# Supplementary Note: Sequence Changes in a Nanobody Against the FliG C-Terminal Domain

The target was the bacterial flagellar motor switch protein FliG, C-terminal domain-containing protein.

Target sequence: MGSLDKTTESMILSSIDGIDPDVANEIRKLRFKFEDVQKIDDEGIRLILREVSSEDLLVALKTASDELKIKIFTNMSDRIANMLQEDLKLLGPTKISAVEKAQQKIVSICRHLEENGTIMIGQGEALV

Starting nanobody, numbered sequentially along the chain like the target: QVQLVESGGGLVQPGGSLRLSCAASGITSGYNAMGWYRQAPGKQRELVARSISDDLSAYADSVKGRFTISRDNDKSTVYLQMNSLKPEDTAVYYCNINIFDGLDLDLTDSWGQGTQVTVSS

In silico complex, binder last:
Amino acid sequence: MGSLDKTTESMILSSIDGIDPDVANEIRKLRFKFEDVQKIDDEGIRLILREVSSEDLLVALKTASDELKIKIFTNMSDRIANMLQEDLKLLGPTKISAVEKAQQKIVSICRHLEENGTIMIGQGEALV
Amino acid sequence: QVQLVESGGGLVQPGGSLRLSCAASGITSGYNAMGWYRQAPGKQRELVARSISDDLSAYADSVKGRFTISRDNDKSTVYLQMNSLKPEDTAVYYCNINIFDGLDLDLTDSWGQGTQVTVSS
């Protein structure tokens, strides 16, 4: 499961949904990755942002998709979003390991908030 | 009620160095970002450097490799070491602090009075 592409992973999880939805949801929680943060609703994003430092967010966003950046920045005040966007443009080169570490910190915050019932993950499949 | 006291400006020849200091008082709890902006005559104020954390800083492209921002959190002080100064660096340099309680909330900011840096050939 760890190295599968996203299309194959989605097909496997959909098959498991048909057999046992509770198992599929547990696998989704364990497989939750940084880019999956964009699937969390706006209220959940705001709750996550209360726990995330600006340092970790900036480093994590260096490799983030435009979709994820838009999701995050639209859930901030314009002044903070503009400040962070400027800082993101002006950050120097950053090691990929540092980016991955910052992303893992944010994923851990998301899992903690899900475990205590503050946000929902694992049921937020994308609708196409 | 945050107060910022800047020092270290002055007149210097091209290629010279200056070190700016900015001491902040009245900071309450919350996240903060401290930095330096500059404004040359007839120009818009521009970011020079911002200290995001002890280990993470942002720099304008025009000053990368020449300027270094650092902070002393125990003294609530930010420093700007300015090396290899050019006439284009002539400006009033302002210290700034942004204070926010979370990334989902608005921020407040405070500005220093500014310190003049003049680089004359």

Every structure and every effect described here was computed with a structure prediction model, and none has been confirmed by experiment.

## CDR1, CDR2 and the end of CDR3

The first round combined Y31F in CDR1 with L56K in CDR2. For this double variant, predicted affinity for the target relative to the starting design fell by a wide margin. In the starting design, binder Y31 rested against target S53, while binder L56 lay against target E55 and L91. With both changes in place, the model could not settle on a placement for the binder, so there were no new contacts to read. L56K replaced a greasy side chain with a charged one beside L91, which may have contributed, but the round could not separate the two changes. Neither was kept.

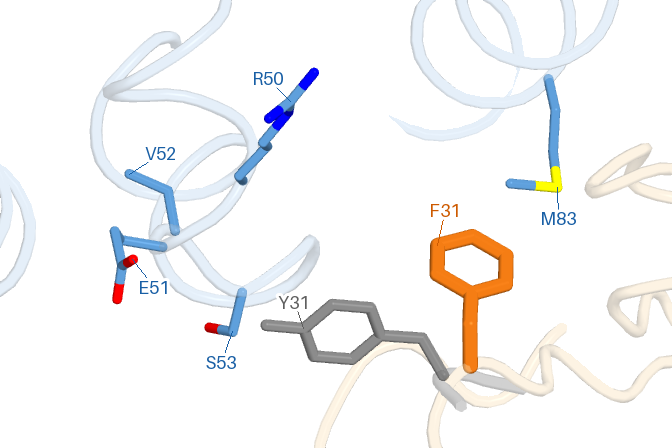
Y31F, with the variant laid onto the earlier design's pose, near target residues R50, V52, S53 and M83; the old side chain is gray, the new one orange and the target's residues blue. Here and below, any dashes link polar atoms that lie close in one sampled model; the text goes by what most predictions agree on, which may be fewer bonds.

The second round paired S53D in CDR2 with L107E in CDR3. Introduced into the binder together, they gave a predicted affinity that was severely compromised. Binder S53 had hydrogen-bonded to target E55 and packed against it. Binder L107 had packed on target R79 and I80, with its backbone hydrogen-bonded to R79. Again no reliable placement emerged. S53D would have set one acid beside another, E55, and that repulsion is a plausible part of the loss, though the share due to L107E is unknown. The starting design remained the parent.

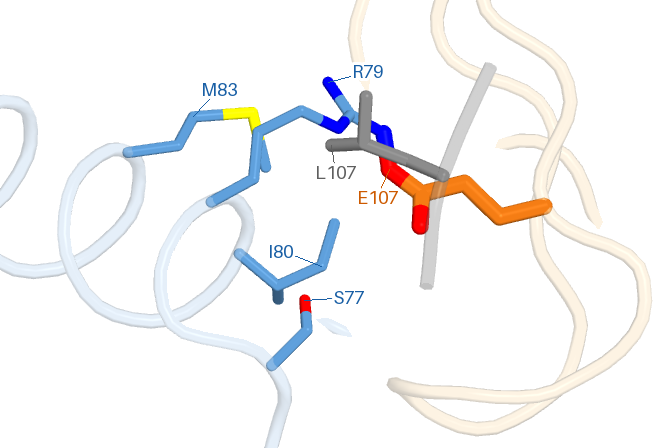
L107E in CDR3, near target residues S77, R79, I80 and M83.

The third round joined A33I in CDR1 to L107Y in CDR3. Summed up in a word, the predicted effect of the pair was "better". Binder A33 had made no steady contact with the target, and I33 only grazed target S54 and M83. Y107 kept the backbone hydrogen bond to R79 and the packing on R79 and I80, and it also reached M83. The larger aromatic side chain probably helped by covering more of this surface, although I33 may have contributed too. Both changes were carried forward.

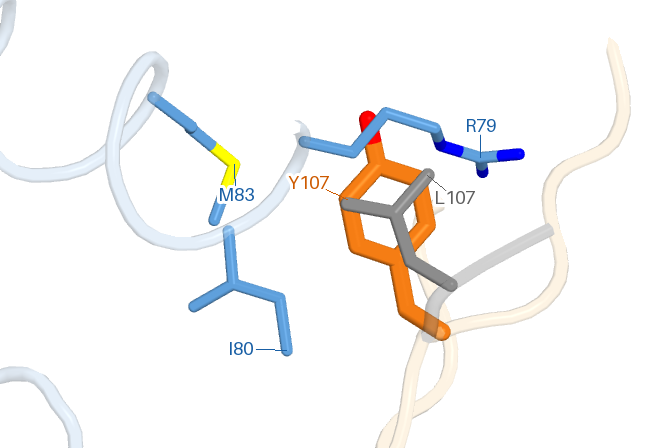
L107Y in CDR3, near target residues R79, I80 and M83.

The fourth round made a single change, Y31E in CDR1. The Y31E variant was predicted to bind the target more tightly than the parent. Binder Y31 had by then been hydrogen-bonded to target S54 and packed against it. E31 kept a hydrogen bond to S54, added one from its side chain to the S54 backbone, and packed on S53. Elsewhere, binder L56 gained contacts with target L58 and V59. The likely reason is that a charged, strongly polar side chain suits this pair of serines. As the only change made, Y31E could be credited with the gain, and it joined the parent.

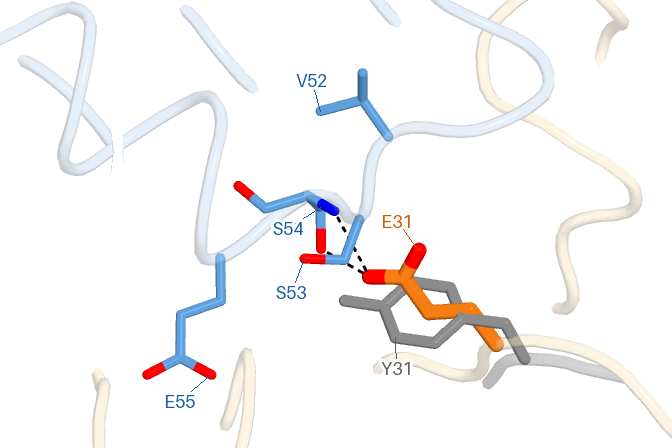
Y31E in CDR1, near target residues V52, S53, S54 and E55.

## The CDR3 loop and the CDR2 edge

The fifth round changed three CDR3 residues: G102N, D104F and Y107R. Set against the parent, the triple variant was predicted to be weaker. Binder D104 had formed a salt bridge with target R50 and packed on R46 and R50. F104 instead lay against L49, M76 and L84, with a backbone-to-backbone hydrogen bond to S77. N102, like G102 before it, made only slight contact, now with R50 alone. R107 lost all the steady contacts of Y107, and binder L103 gave up its contacts with L49 and S54. Binder N98 did gain a hydrogen bond to R79. Like charge between R107 and target R79 may explain part of the loss, but the three changes were not tested apart. The parent stood.

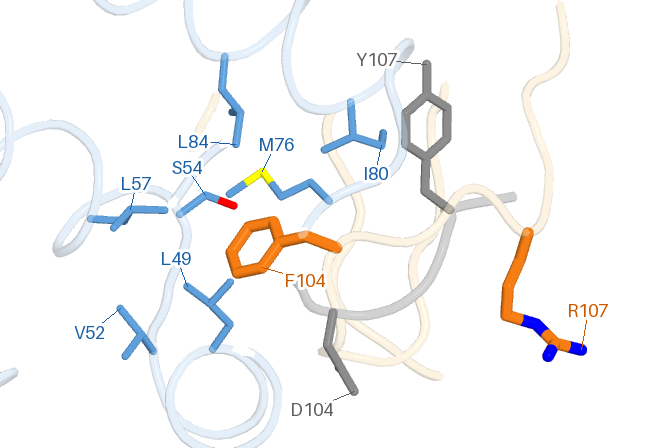
D104F and Y107R in CDR3, near target residues L49, S54, M76, I80 and L84.

The sixth round made one change, L56P in CDR2. With the parent as reference, predicted affinity following L56P decreased greatly. Binder L56 had packed on target E55, L58, V59 and L91, and P56 held none of these steadily. Binder A58 gained a contact with L90, and binder D55 no longer sat close to the like-charged E55, yet neither shift made up the difference. The loss of greasy contact with L58, V59 and L91 is the probable cause. The change was dropped.

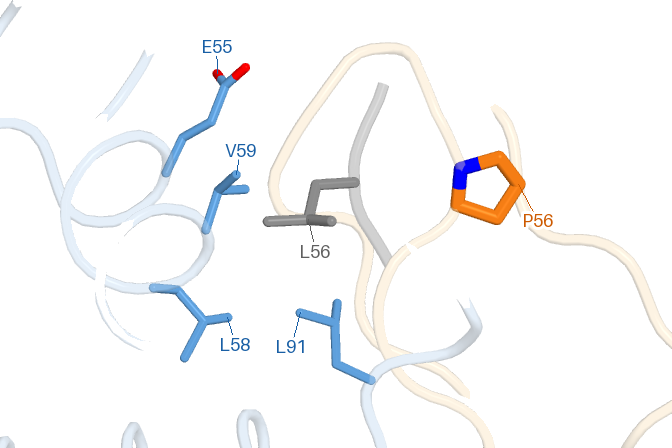
L56P in CDR2, near target residues E55, L58, V59 and L91.

The seventh round combined R50N and S57W in CDR2 with D104W in CDR3. For this variant, predicted affinity relative to the parent stayed about level. Binder R50 had formed salt bridges with target E86 and D87 and packed on M83 and D87; N50 kept only D87, through packing and a hydrogen bond. W104 still packed on R46 and R50 but without a salt bridge, and W57 touched only L91 and G92, lightly. Binder N98 gained a hydrogen bond to R79 and packing on M83, while binder K64 lost its hydrogen bond to the L90 backbone. Gains and losses may have offset each other. None of the three was adopted.

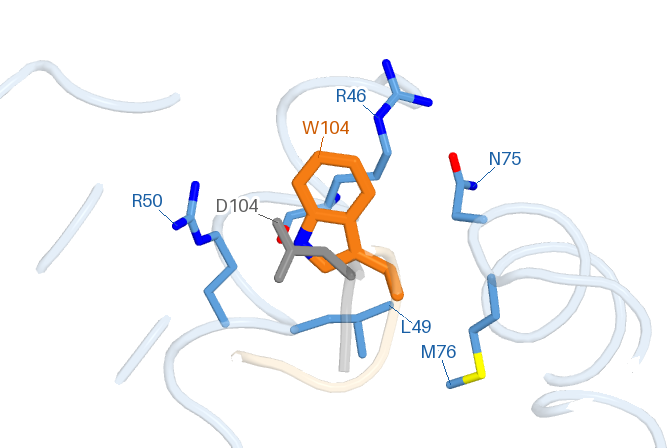
D104W in CDR3, near target residues R46, L49, R50 and M76.

The eighth round brought together D55S in CDR2 with D104V and Y107L in CDR3. Introduced into the binder, these gave a predicted affinity that was roughly conserved. S55 formed a hydrogen bond with target E55, where D55 had placed like charge. On the other side of the ledger, V104 kept packing on R46 but lost R50, and L107 lost its steady contacts, including the backbone hydrogen bond to R79. Removing the clash of charges at E55 may have paid for some of this. The parent was unchanged.

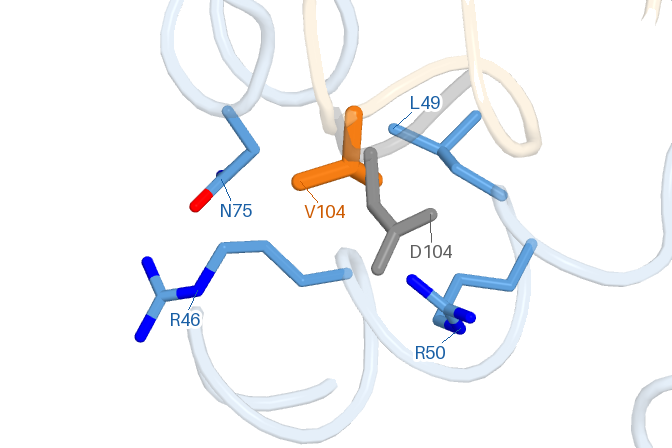
D104V in CDR3, near target residues R46, L49, R50 and N75.

## The CDR2 rim and the CDR3 tip

The ninth round tested Y59Q alone, in CDR2. Its predicted effect, in a word, was "neutral". Both Y59 and Q59 made only slight contact with target L90, and binder A58 gained packing on that same leucine. A side chain so little engaged probably had little to lose. The change was not kept.

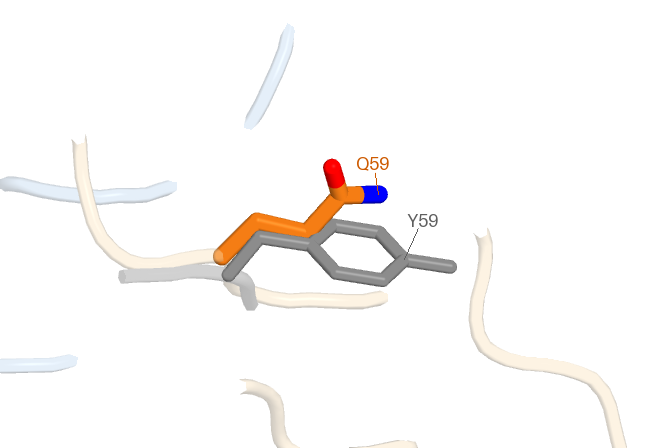
Y59Q in CDR2, with no target residue close enough to be drawn.

The tenth round combined S53Q and S57N in CDR2 with G102I in CDR3. The variant was predicted to bind the target about as well as the parent. Q53 still packed on target E55 but lost the hydrogen bond. N57 gained a backbone-to-backbone hydrogen bond with G92, and I102 packed on L49, S54, M76 and L84, where G102 had only brushed L49 and R50. The whole pose shifted, however, and binder R50 lost M83 while I52 lost S54. The contacts do not show which differences mattered. The parent stayed in place.

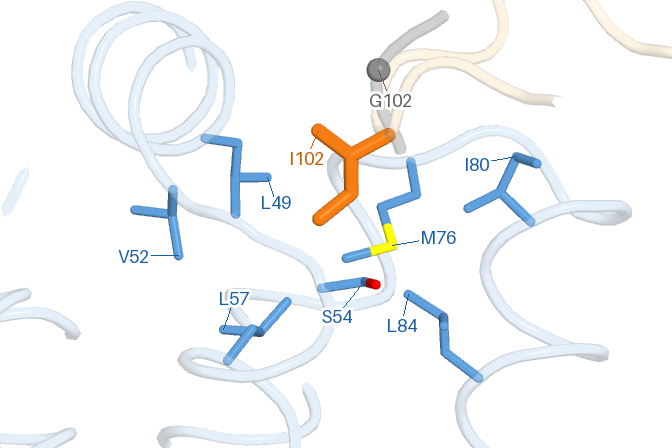
G102I in CDR3, with the old binder laid onto the new pose, near target residues L49, S54, M76 and L84.

The eleventh round tested D104K by itself, in CDR3. Compared with the parent, it was predicted to be about equivalent. The salt bridge to target R50 disappeared, as did the packing on R46 and R50. K104 instead hydrogen-bonded through its side chain to the V52 backbone and packed on S54 and M76. Binder L103 exchanged L49 for R50, and L105 gained R46 and M76. Lysine shares the charge of R46 and R50, which may be why it settled elsewhere. The change was not carried forward.

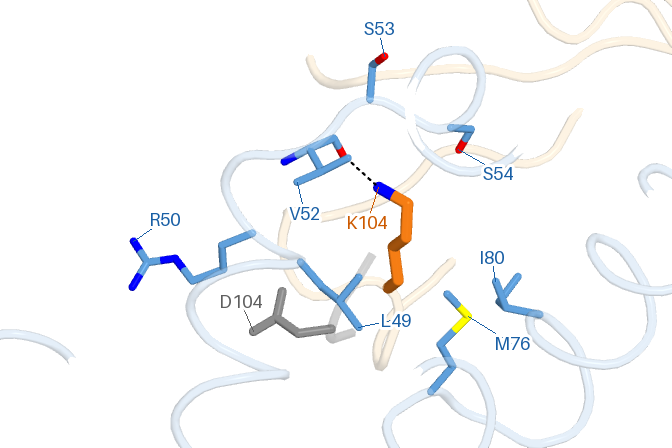
D104K in CDR3, near target residues R50, V52, S54 and M76.

The twelfth round paired D55K in CDR2 with G102P in CDR3. With the parent as reference, predicted affinity was approximately maintained. K55 replaced like charge with opposite charge near target E55, though it made only light contact. P102 gained a backbone hydrogen bond to R50 and packed on it. Against this, binder F100 lost I80 and M83, and I52 lost E55, which may have balanced the gains. Neither change was adopted.

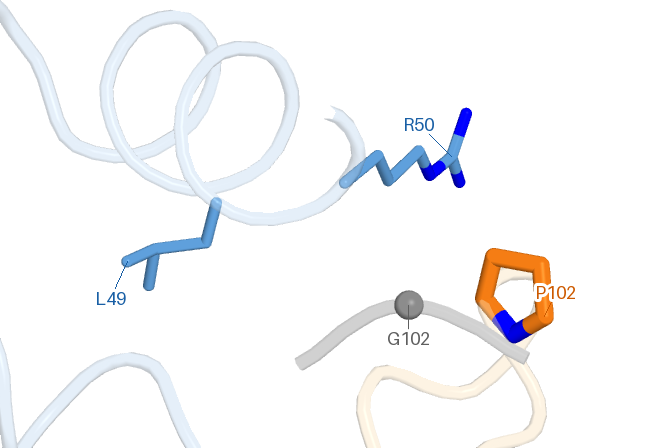
G102P in CDR3, near target residues L49 and R50.

## The greasy contacts and the D87 pocket

The thirteenth round joined L56D in CDR2 to L103N in CDR3. For this double variant, predicted affinity relative to the parent fell sharply. Binder L56 had packed on target E55, L58, V59 and L91. Binder L103 had packed on L49, S54, L57, M76 and L84, with a backbone-to-backbone hydrogen bond to L49. No dependable placement was found for the variant. Both changes put polar side chains against largely greasy surroundings, a likely cause, but their shares could not be divided. The parent was retained.

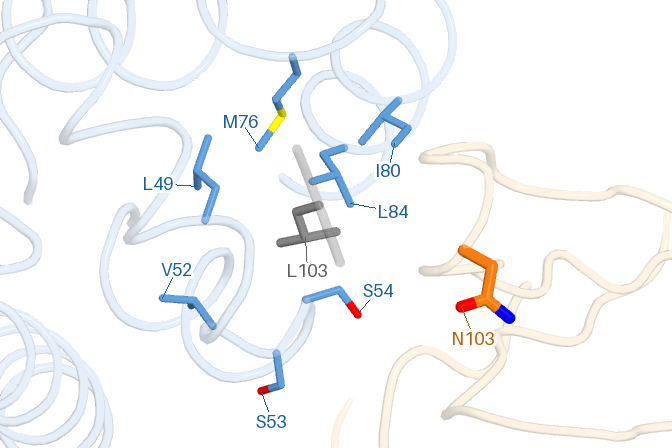
L103N in CDR3, with the variant laid onto the earlier design's pose, near target residues L49, S54, M76 and L84.

The fourteenth round combined D55K and A58V in CDR2 with F100I in CDR3. Introduced into the binder, the three gave a predicted affinity that was improved. Binder A58 had packed on target D87 alone, whereas V58 also reached L90 and L91. K55 again only brushed E55, and I100 touched S54, I80 and M83 more lightly than F100 had held I80 and M83. The added greasy contact from V58 is the clearest candidate for the gain, but no round isolated it. All three changes entered the parent.

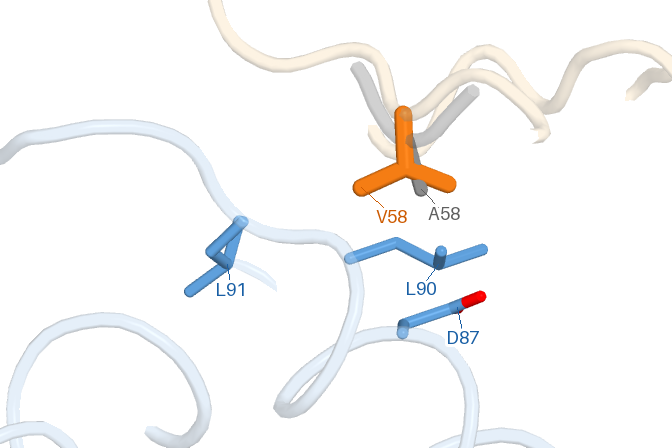
A58V in CDR2, near target residues D87, L90 and L91.

The fifteenth round paired I33L in CDR1 with R50H in CDR2. The predicted effect of the pair was close to neutral. L33 packed on target S54 and M83, which I33 had only grazed. H50 kept its packing on M83 and D87 but held D87 by a hydrogen bond in place of R50's salt bridge. Binder N96 gained a hydrogen bond to R79, while binder D106 lost its contacts with S77 and R79. These opposing shifts may have cancelled out. The parent was left as it was.

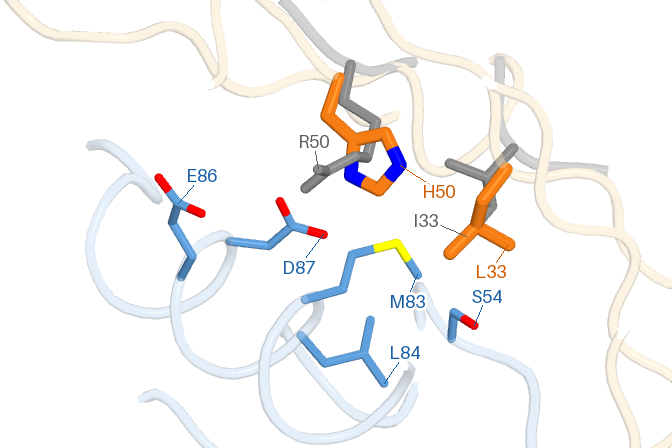
R50H and I33L, near target residues S54, M83, E86 and D87.

## The final complex

The best design was therefore the parent from the fourteenth round, carrying Y31E, A33I, D55K, A58V, F100I and L107Y. Its predicted affinity was far better than that of the starting nanobody, and its modelled interface was confident.

Final nanobody: QVQLVESGGGLVQPGGSLRLSCAASGITSGENIMGWYRQAPGKQRELVARSISDKLSVYADSVKGRFTISRDNDKSTVYLQMNSLKPEDTAVYYCNINIIDGLDLDYTDSWGQGTQVTVSS

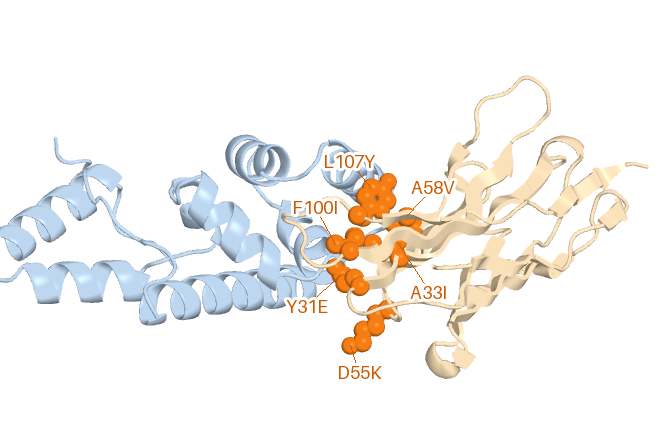
The whole final complex, with the target pale blue, the binder pale orange and the side chains that differ from the start shown as orange spheres.

## What this target wants from a binder

The predictions favored a greasy side chain at binder position 56, against target L58 and L91. Proline alone was costly there, and lysine and aspartate each appeared in failing pairs. Leucine at 103, facing L49, L57 and M76, looked similarly valuable, though its only replacement was tested alongside L56D. Valine at 58 was favored for its reach to L90 and L91, with the credit shared among three changes.

Polar contacts mattered where the target offered matching partners. Glutamate at 31 suited S53 and S54, the best-isolated gain. Tyrosine at 107 was favored against R79, I80 and M83, while arginine there belonged to a weaker triple variant. At 50, arginine paired with D87, but asparagine and histidine were tolerated in combination. Aspartate at 104 paired with R50, yet lysine alone was equally acceptable, so that salt bridge did not appear essential.

Near target E55, the predictions gave reason to avoid added acid: S53D was part of a failing pair, whereas serine or lysine at 55 was tolerated. Binder D106 and D109 also faced R79 in the final model, but neither was varied, so their importance remains an open question.